Researcher: The target is a response regulator of a bacterial two-component system, possibly just one domain of it: MPQSANILVIEDEEPMRVLLAAELADEGYDVVTAASGEEGLALFDAKRPDLVILDIKMAGIGGMKTLELMRERTLDVPVLLFTAYPEYKQDFNAWASDDYVVKSSDMAPLKEKIRFHLSARRNR
The site takes in helix residues E68, R71, E72, R73, F92, N93, W95 and A96, plus loop residues T74, L75, Q90, S97 and D98. The binder is a three-helix minibinder of 63 residues, which starts as: SNFFHRLYMANVKKFKEKYPGATNKEIYQMQKRWAESEDFKEAYKKYPDDVDKLTEAFLKFLD

The predicted pose of the binder on its target:
């Protein structure tokens, strides 16, 4: 039962952002959300989360540049890409992410990967 | 599991062994230059499933 883990959700579509926050809060996570890559980076610097969920397709600097900038800061925080397009992992910028989850109405795969990566991080 | 993430981290390890003071930014940017190069395209064509061989190619690219 994961308690007190801090998750940063970076998603520009409000309905999805609200859904993710509610679903993950129900799992016992402390969830902070950002509507843009720029806001996400500011929160990443201020709070240093235990895990990041990052939408690739966003306006502004976008998800790939956000990932690049996070990896320049640290390699220690797992970043899961939240994508409609699994072929994005061939893009170099996606190589830096720890894993990916295909966007779906079924949140079980996302919750599974969050638990996996938080557990692996604690065991390090 | 994710082949390209495993490659990314293998390259980080080898880069830091060769250049112990390297920053995360330097490592990211050098890997990006390699991944976008013809050297990588040729290496990946030869060794599409072999992280060790691709990491060797990355190290040669640095030379």
């Amino acid at each position: 039962m994961p308690q007190s883990a801090n998750i940063l959700v970076i998603e520009d579509e409000e309905p999805m952002r609200v859904l993710l926050a509610a679903e993950l809060a129900d799992e016992g996570y402390d969830v902070v959300t950002a509507a843009s890559g720029e806001e996400g980076l500011a929160l990443f610097d201020a709070k240093r989360p235990d895990l990041v969920i990052l939408d690739i397709k966003m306006a502004g600097i976008g998800g790939m540049k956000t990932l690049e900038l996070m990896r320049e800061r640290t390699l220690d925080v797992p970043v899961l890409l939240f994508t409609a397009y699994p072929e994005y992992k061939q893009d170099f910028n996606a190589w830096a992410s720890d894993d990916y989850v295909v966007k779906s109405s079924d949140m079980a795969p996302l919750k599974e990967k969050i638990r996996f990566h938080l557990s692996a991080r604690r065991n390090r | 599991s994710n082949f390209f993430h495993r490659l990314y981290m293998a390259n980080v390890k080898k880069f830091k062994e060769k250049y112990p003071g390297a920053t995360n930014k330097e490592i990211y940017q050098m890997q990006k230059r390699w991944a976008e190069s013809e050297d990588f395209k040729e290496a990946y064509k030869k060794y599409p499933d072999d992280v060790d061989k691709l990491t060797e190619a990355f190290l040669k690219f640095l030379d």
What does this site offer a binder?

Modeller: It offers two greasy aromatic rings, F92 and W95, a smaller nonpolar spot at L75, and charged residues around them: E68 and E72 are acidic, R71 and R73 basic. In the starting model, the binder's F4, L7, Y8, W34, A35 and F40 gather on W95, while M9 and V12 cover L75. H5 hydrogen-bonds to the target's backbone at W95 and S97. Both the structures and the rankings here are computed, resting on how a model scores each predicted interface, and nothing has been measured. Each trial is compared with the current lead, the best-ranked design so far.

Researcher: Trial 1 pairs N24Y + Y28K, both on the binder's second helix. N24 touches the target's E72 and L75. Y28 lies against E68 and F92 and hydrogen-bonds to N93. Could a lysine do better among those acids?

Modeller: Not in this pairing, which ranks far worse, so the lead is unchanged. The model finds no interface it trusts, so there are no new contacts to read. One possible reason is that tyrosine is too bulky for the place of a small asparagine, but the two changes can't be separated.

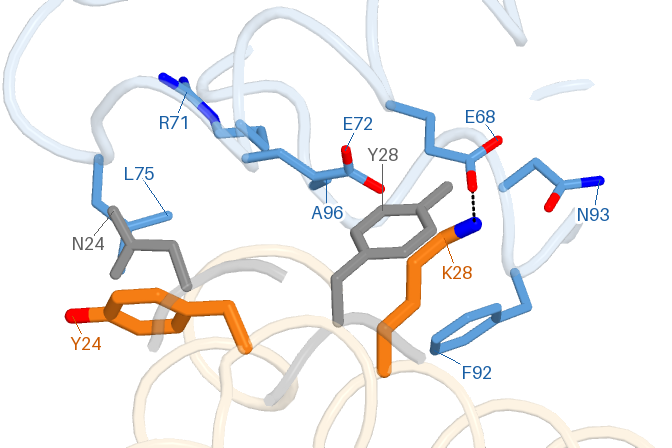
N24Y and Y28K on the binder, old side chains in gray and new ones in orange, near the target's E68, E72, L75 and F92 in blue. The close-ups each come from a single predicted structure, whose polar contacts are dashed; the text goes by what most predictions agree on, which may be fewer bonds.

Researcher: Trial 2 is Y28I + E42K. The first removes the ring and hydroxyl that reach E68, F92 and N93. The second reverses a charge on helix 3, where E42 has no lasting contact with the target. What happens?

Modeller: The pair ranks better and becomes the current lead, with I28 and K42 both carried forward. I28 now rests on R71 and E72. The contacts with E68, F92 and N93 are gone, and so is a hydrogen bond from the binder's Q29 to E68. K42 still touches nothing steadily. On paper the interface has lost contacts, so the contact list doesn't explain the gain.

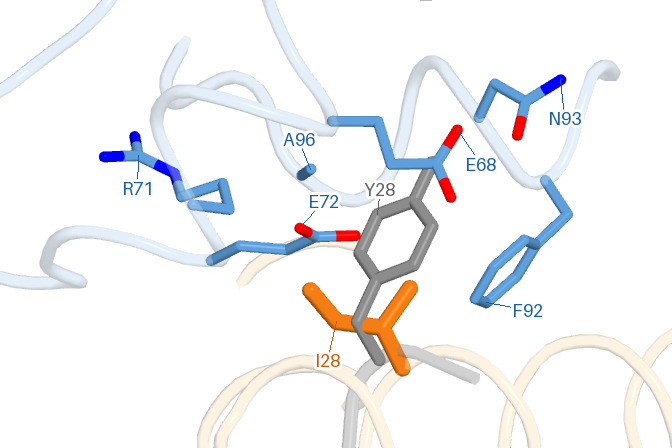
Y28I on the binder's second helix, with the target's E68, R71, E72, F92 and N93.

Researcher: Trial 3 is S1Q, at the loose start of the chain. S1 makes no steady contact. Does a longer polar side chain find one?

Modeller: It doesn't, and the design ranks about the same, so S1 stays. Q1 is as idle as the serine was, which probably accounts for the flat result.

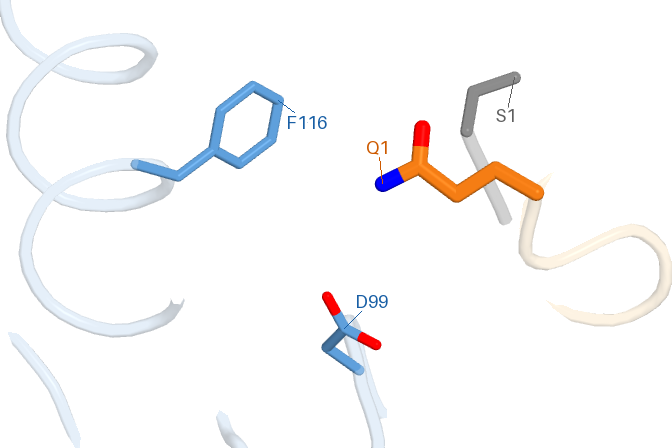
S1Q at the start of the binder chain, with the target's D99 and F116.

Researcher: Trial 4 is K32F. K32, on helix 2, lies along the target's F92. Putting a ring against a ring sounds attractive.

Modeller: Even so, the change ranks far worse, and K32 is kept. The model no longer settles on a dependable arrangement, so no contact can be credited to F32. Perhaps this position needs a charged side chain that is comfortable in water, which phenylalanine is not.

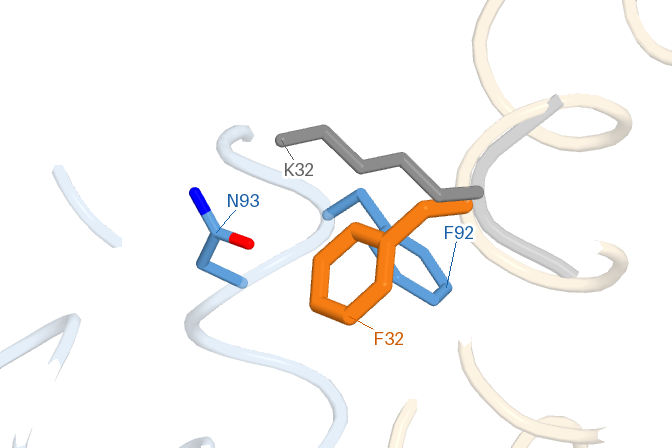
K32F laid onto the earlier design's pose, with the target's F92 and N93.

Researcher: Trial 5 is Q31H + K32V. Both old residues touch F92. This time position 32 gets a small nonpolar side chain instead of a large one.

Modeller: That fares no better: it ranks far worse, again without a pose to rely on, and the lead stands. Valine also removes the lysine's positive charge, which may matter here, though Q31H could share the blame.

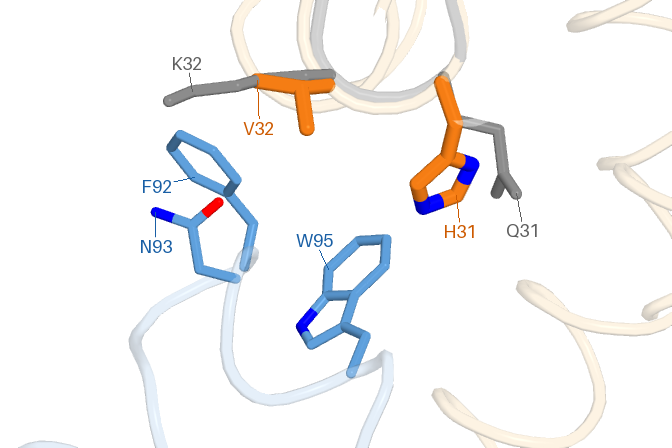
Q31H and K32V, neighbours on the binder's second helix, with the target's F92, N93 and W95.

Researcher: Trial 6 is V12I, on helix 1. V12 sits against L75. The change adds a single carbon. Is that enough to notice?

Modeller: It is. The design ranks better, and I12 joins the current lead. I12 stays on L75, and the binder's Y8 now also reaches R71. The likely reason is size: isoleucine offers L75 a little more nonpolar surface than valine does.

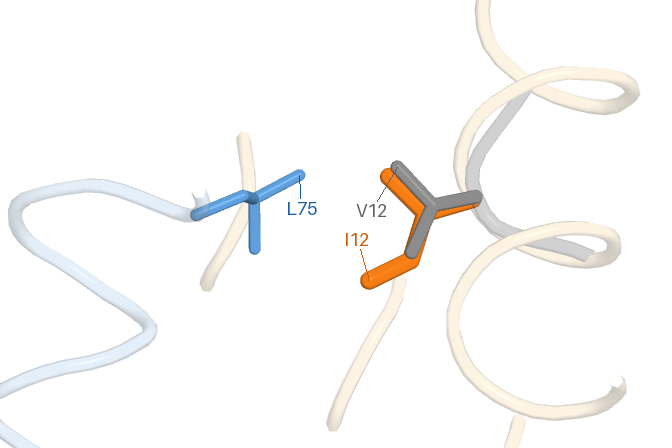
V12I on the binder's first helix, facing the target's L75.

Researcher: Trial 7 is E26D + I27A, on helix 2. Neither E26 nor I27 has a steady contact with the target. Should anything change?

Modeller: Something does: the pair ranks better, and both D26 and A27 are carried forward. Neither new residue touches the target. The one difference at the interface is that M9 now reaches R71 as well as L75. Why changes away from the surface should bring that about, the contacts don't say.

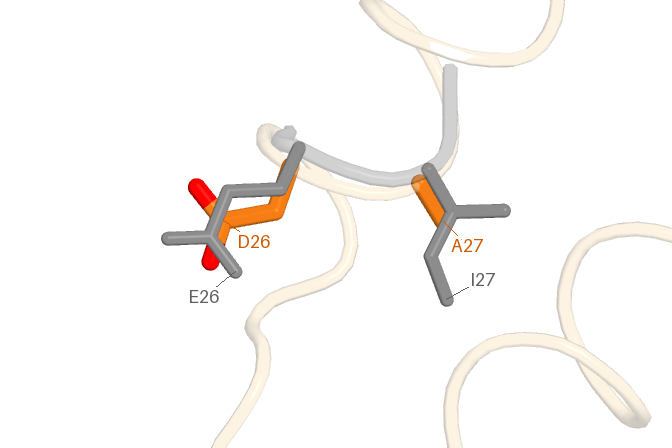
E26D and I27A on the binder's second helix, with no target residue close enough to be drawn.

Researcher: Trial 8 is Y8D + A35L. Y8 touches R71, F92, W95 and A96, and A35 fits against F92 and W95. An acid might pair with R71, and leucine would add bulk.

Modeller: The combination ranks far worse, and the lead holds. The predicted interface is too uncertain to show where D8 or L35 ends up. A short, charged aspartate is a poor match for the two aromatic residues that Y8 covers, which may be part of the trouble. The larger residue at 35 is a second suspect.

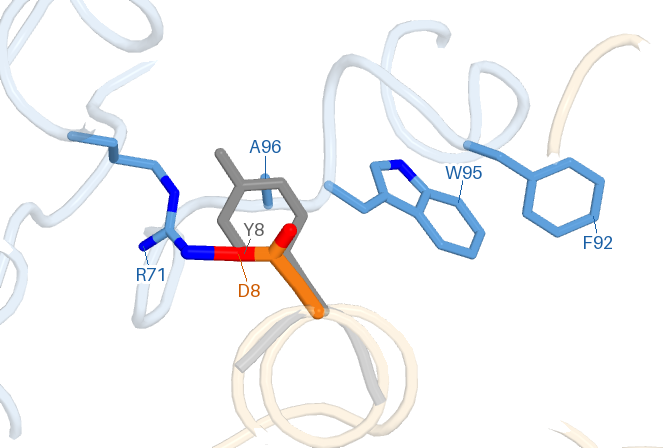
Y8D on the binder's first helix, with the target's R71, F92, W95 and A96.

Researcher: Trial 9 is Y8F + N24K. Y8 has the contacts just described. In the current lead, N24 hydrogen-bonds to the backbone of R71 and touches E72 and L75.

Modeller: This also ranks far worse, so neither change is kept. F8 holds on to F92, W95 and A96 but leaves R71. K24 keeps only L75. W34 regains W95, while H5 loses A96 and M9 loses R71. Losing the N24 hydrogen bond is a plausible cost, but this trial can't weigh it against the loss at position 8.

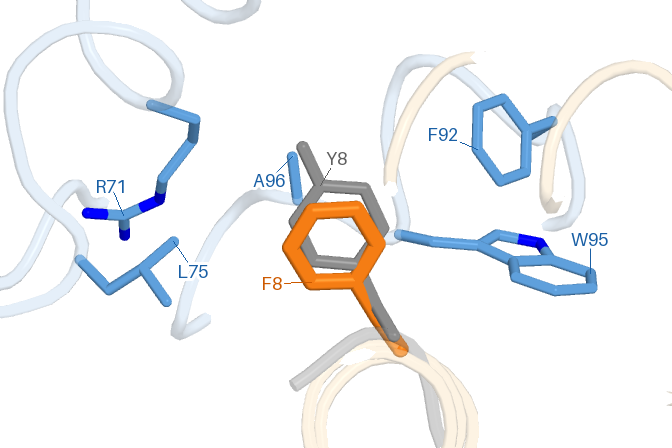
Y8F on the binder's first helix, with the target's R71, L75, F92, W95 and A96.

Researcher: Trial 10 is F4I + I12A, both on helix 1. F4 lies on W95, and I12 on L75. Both side chains shrink.

Modeller: The result ranks far worse, and the lead stays put. I4 still meets W95, but A12 has only a faint contact with L75. N2 gains a hydrogen bond to the backbone of D98 and N24 one to the backbone of E72, while N24 lets go of L75 and M9 of R71. The new polar contacts don't make up the difference, and the likeliest reason is less nonpolar surface on W95 and L75 together.

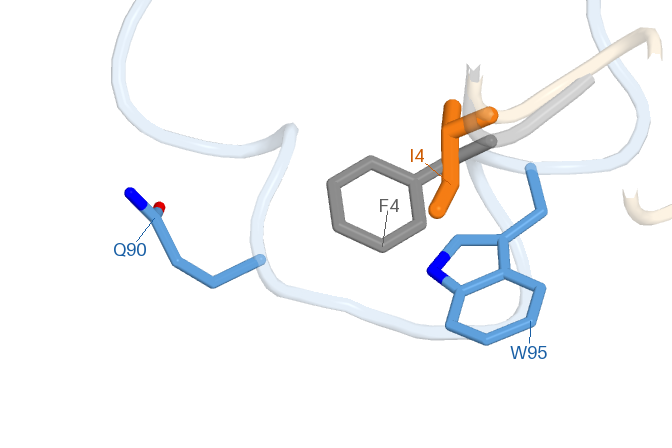
F4I on the binder's first helix, with the target's Q90 and W95.

Researcher: Trial 11 is K25L + A35I, on helix 2. K25 lies along E72, and A35 against F92 and W95. Isoleucine is bulkier than alanine.

Modeller: The model ranks it far worse, and both old residues remain. L25 is still on E72, I35 still on F92 and W95, and K32 even gains a salt bridge with E68. The contact list therefore looks intact. One explanation is that leucine gives up a positive charge beside an acidic residue, though the bulk at 35 may matter as much.

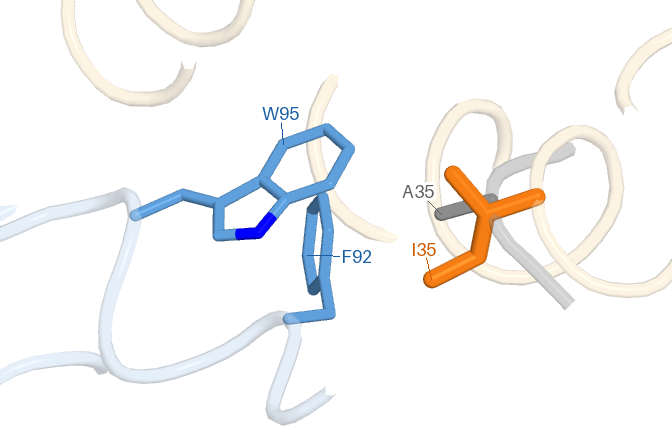
A35I on the binder's second helix, with the target's F92 and W95.

Researcher: Trial 12 is M9D + N24D. M9 touches R71 and L75. N24 has its hydrogen bond to the backbone of R71 and its contacts with E72 and L75.

Modeller: Two acids here rank far worse, so the lead is untouched. D9 has no lasting contact, and D24 keeps only L75. A charged aspartate has little to offer nonpolar L75 where methionine did, which probably hurts. How much D24 adds to the damage is unknown.

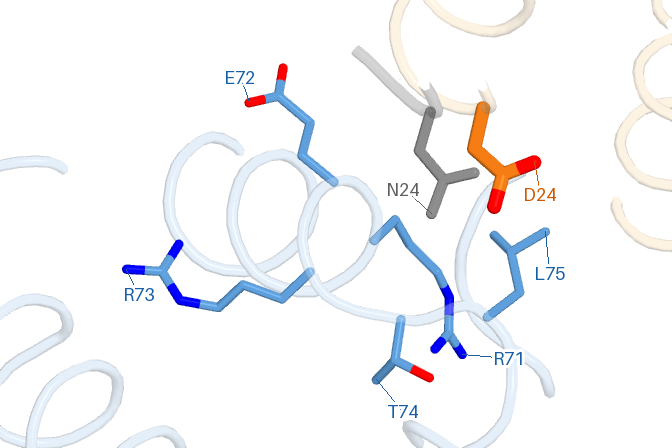
N24D on the binder's second helix, with the target's R71, E72, R73, T74 and L75.

Researcher: Trial 13 is I28F + Q31N. I28 rests on R71 and E72, and Q31 on F92. This puts a ring back at position 28, without the hydroxyl.

Modeller: The pair ranks far worse, and I28 and Q31 stay. F28 swings to E68 and F92, and N31 remains on F92. N24 gains a hydrogen bond to the backbone of E72, and Q29 one to E68. In exchange, Y8 and M9 lose R71, and N24 loses L75. The ring's size may be what disturbs the neighbours, but Q31N is not ruled out.

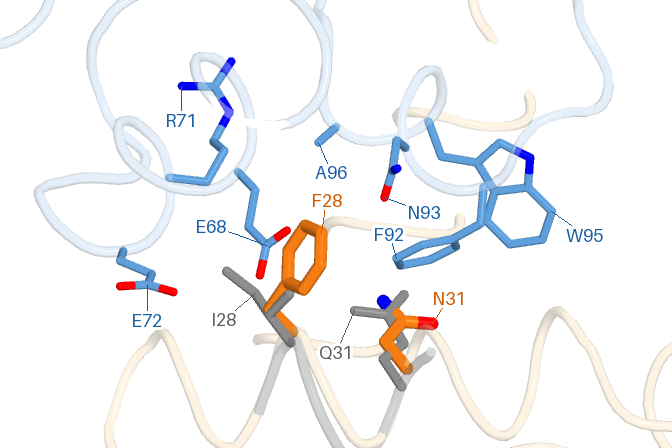
I28F and Q31N on the binder's second helix, with the target's E68, R71, E72, F92 and N93.

Researcher: Trial 14 is I28Y alone, which restores the original residue at 28 and leaves the rest of the current lead as it is. I28 still rests on R71 and E72.

Modeller: It ranks far worse, so isoleucine stays. Y28 returns to E68 and F92 and to its hydrogen bond with N93. Q29 bonds to E68 again, N24 bonds to the backbone of E72, and W34 meets W95. Meanwhile Y8 and M9 lose R71, and H5 loses A96. With no other change involved, isoleucine itself is clearly favoured over tyrosine in this design. A smaller side chain may let helix 1 keep its hold on R71.

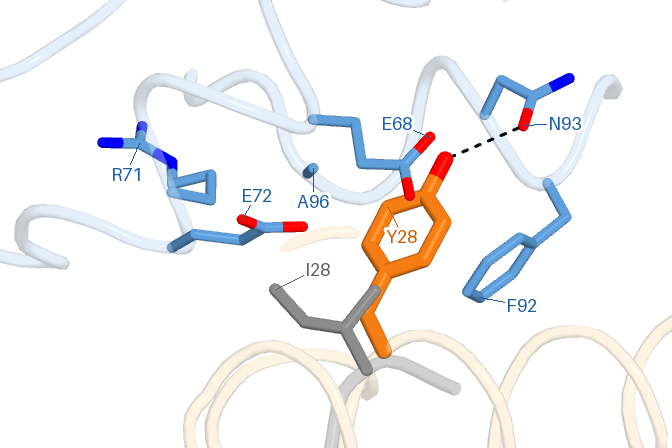
I28Y on the binder's second helix, with the target's E68, R71, E72, F92 and N93.

Researcher: Trial 15 is H5R + M9K, on helix 1. H5 hydrogen-bonds to D98 and to the backbone of W95 and S97, and also touches A96. M9 covers R71 and L75. Might two positive charges help?

Modeller: They rank worse, and the lead keeps H5 and M9. R5 forms a salt bridge with D98 but gives up its other partners. K9 ends up near the target's R124, and N24 loses L75. Like charges repel, so K9 is a reasonable suspect, though R5 may contribute.

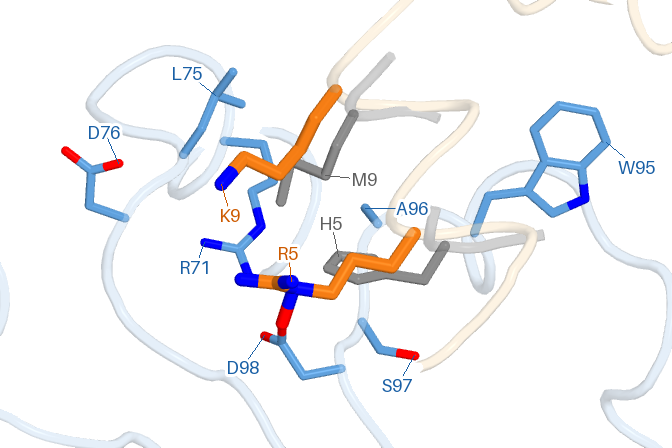
H5R and M9K on the binder's first helix, with the target's R71, L75, W95, S97 and D98.

Researcher: Trial 16 is Y8F by itself. Y8 touches R71, F92, W95 and A96, and the change takes away only a hydroxyl.

Modeller: That small loss still ranks worse, so Y8 remains. F8 keeps all four contacts, while H5 loses A96 and M9 loses R71. No hydrogen bond is seen from the Y8 hydroxyl, so its value isn't explained by the contacts. The drop is smaller than when Y8F came with N24K, which suggests that N24K does harm of its own.

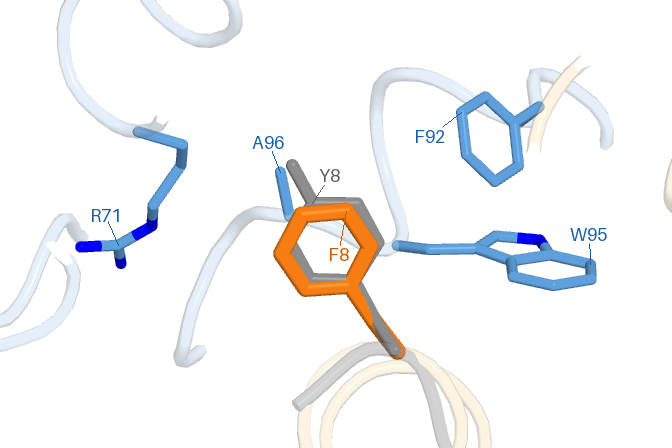
Y8F as a single change, with the target's R71, F92, W95 and A96.

Researcher: Trial 17 is F40Y, on helix 3. F40 lies against W95. Here a hydroxyl is added rather than removed.

Modeller: The prediction hardly moves: it ranks about the same, and F40 stays. Y40 is still on W95, and only H5's contact with A96 disappears. Both residues are aromatic and of similar size, which fits the even result.

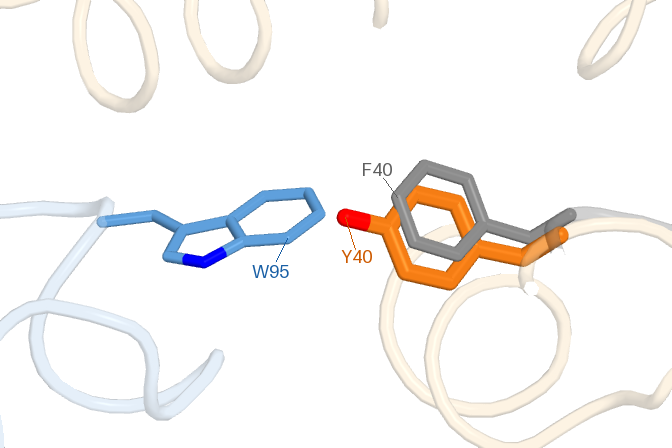
F40Y on the binder's third helix, with the target's W95.

Researcher: Trial 18 is Q31V + K32F. Both old residues touch F92, and both new ones are nonpolar.

Modeller: Together they rank worse, and the lead is unchanged. V31 and F32 do both rest on F92, but M9 loses R71. More grease on F92 is evidently not enough. Giving up the lysine's charge remains a fair explanation, with Q31V as a possible partner in the loss.

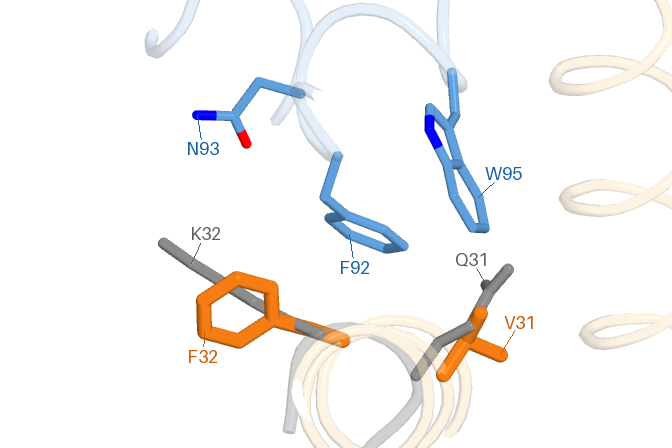
Q31V and K32F on the binder's second helix, with the target's F92, N93 and W95.

Researcher: Trial 19 is F4Y + K32R. F4 lies on W95 and K32 on F92. Both swaps keep the character of the old residue.

Modeller: This one ranks about the same, so neither is adopted. Y4 stays on W95. R32 keeps F92 and adds a salt bridge with E68 and a hydrogen bond to N93, while H5 loses A96. Similar size at 4 and the same charge at 32 probably explain why little is lost, yet the extra polar contacts bring no predicted gain.

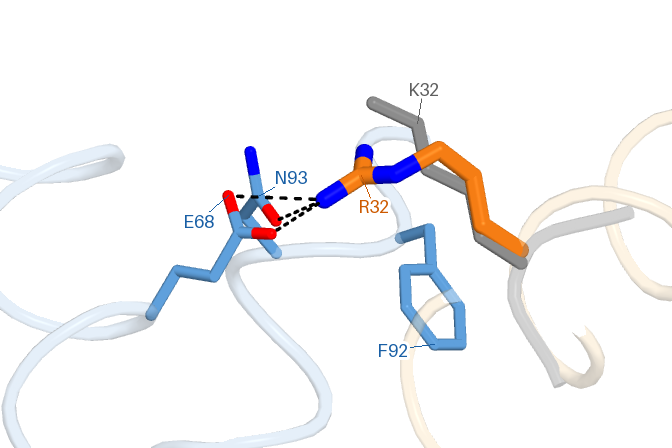
K32R on the binder's second helix, with the target's E68, F92 and N93.

Researcher: Which design stands at the end?

Modeller: The lead from trial 7 does, carrying V12I + E26D + I27A + Y28I + E42K. It ranks far better than the start, with a confidently predicted interface, and its sequence is: SNFFHRLYMANIKKFKEKYPGATNKDAIQMQKRWAESEDFKKAYKKYPDDVDKLTEAFLKFLD

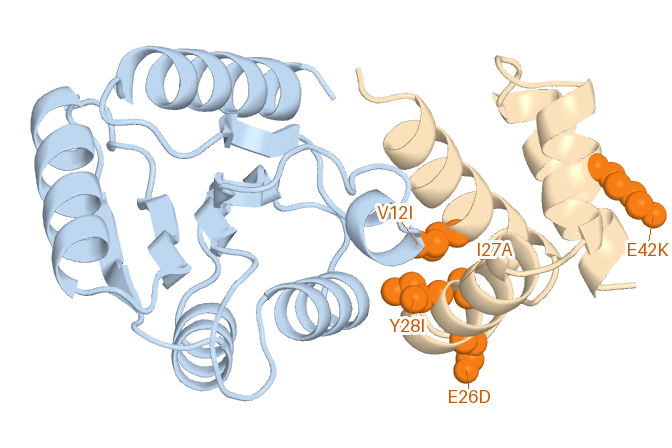
The whole final complex, target in pale blue and binder in pale orange, with the side chains that differ from the start as orange spheres.

Researcher: What does this target want from a binder, then?

Modeller: The predictions favor a nonpolar, largely aromatic cover for W95, built from F4, L7, Y8, A35 and F40. Tyrosine is tolerated at 40, and seemingly at 4. Position 8 is stricter: tyrosine is preferred even to phenylalanine. Beside it, L75 favors nonpolar side chains of good size, with isoleucine ahead of valine at 12 and methionine the best seen at 9.

Researcher: And the more polar positions?

Modeller: H5 suits the stretch from W95 to D98, and N24 the backbone of R71. Every replacement tried at either one ranks lower, though always alongside another change. Position 32 favors a positive charge, lysine or arginine, over phenylalanine or valine. K25 beside E72 may follow the same logic, on thinner evidence.

Researcher: What should a designer avoid?

Modeller: Above all, a large ring at 28, where isoleucine is favoured even though tyrosine makes more contacts. Acids at 8, 9 or 24 and extra bulk at 35 also look risky, but those were only seen in pairs. Counting contacts is a poor guide here: added salt bridges and hydrogen bonds often come with no better ranking, while changes at 26 and 27, which touch nothing, come with a gain.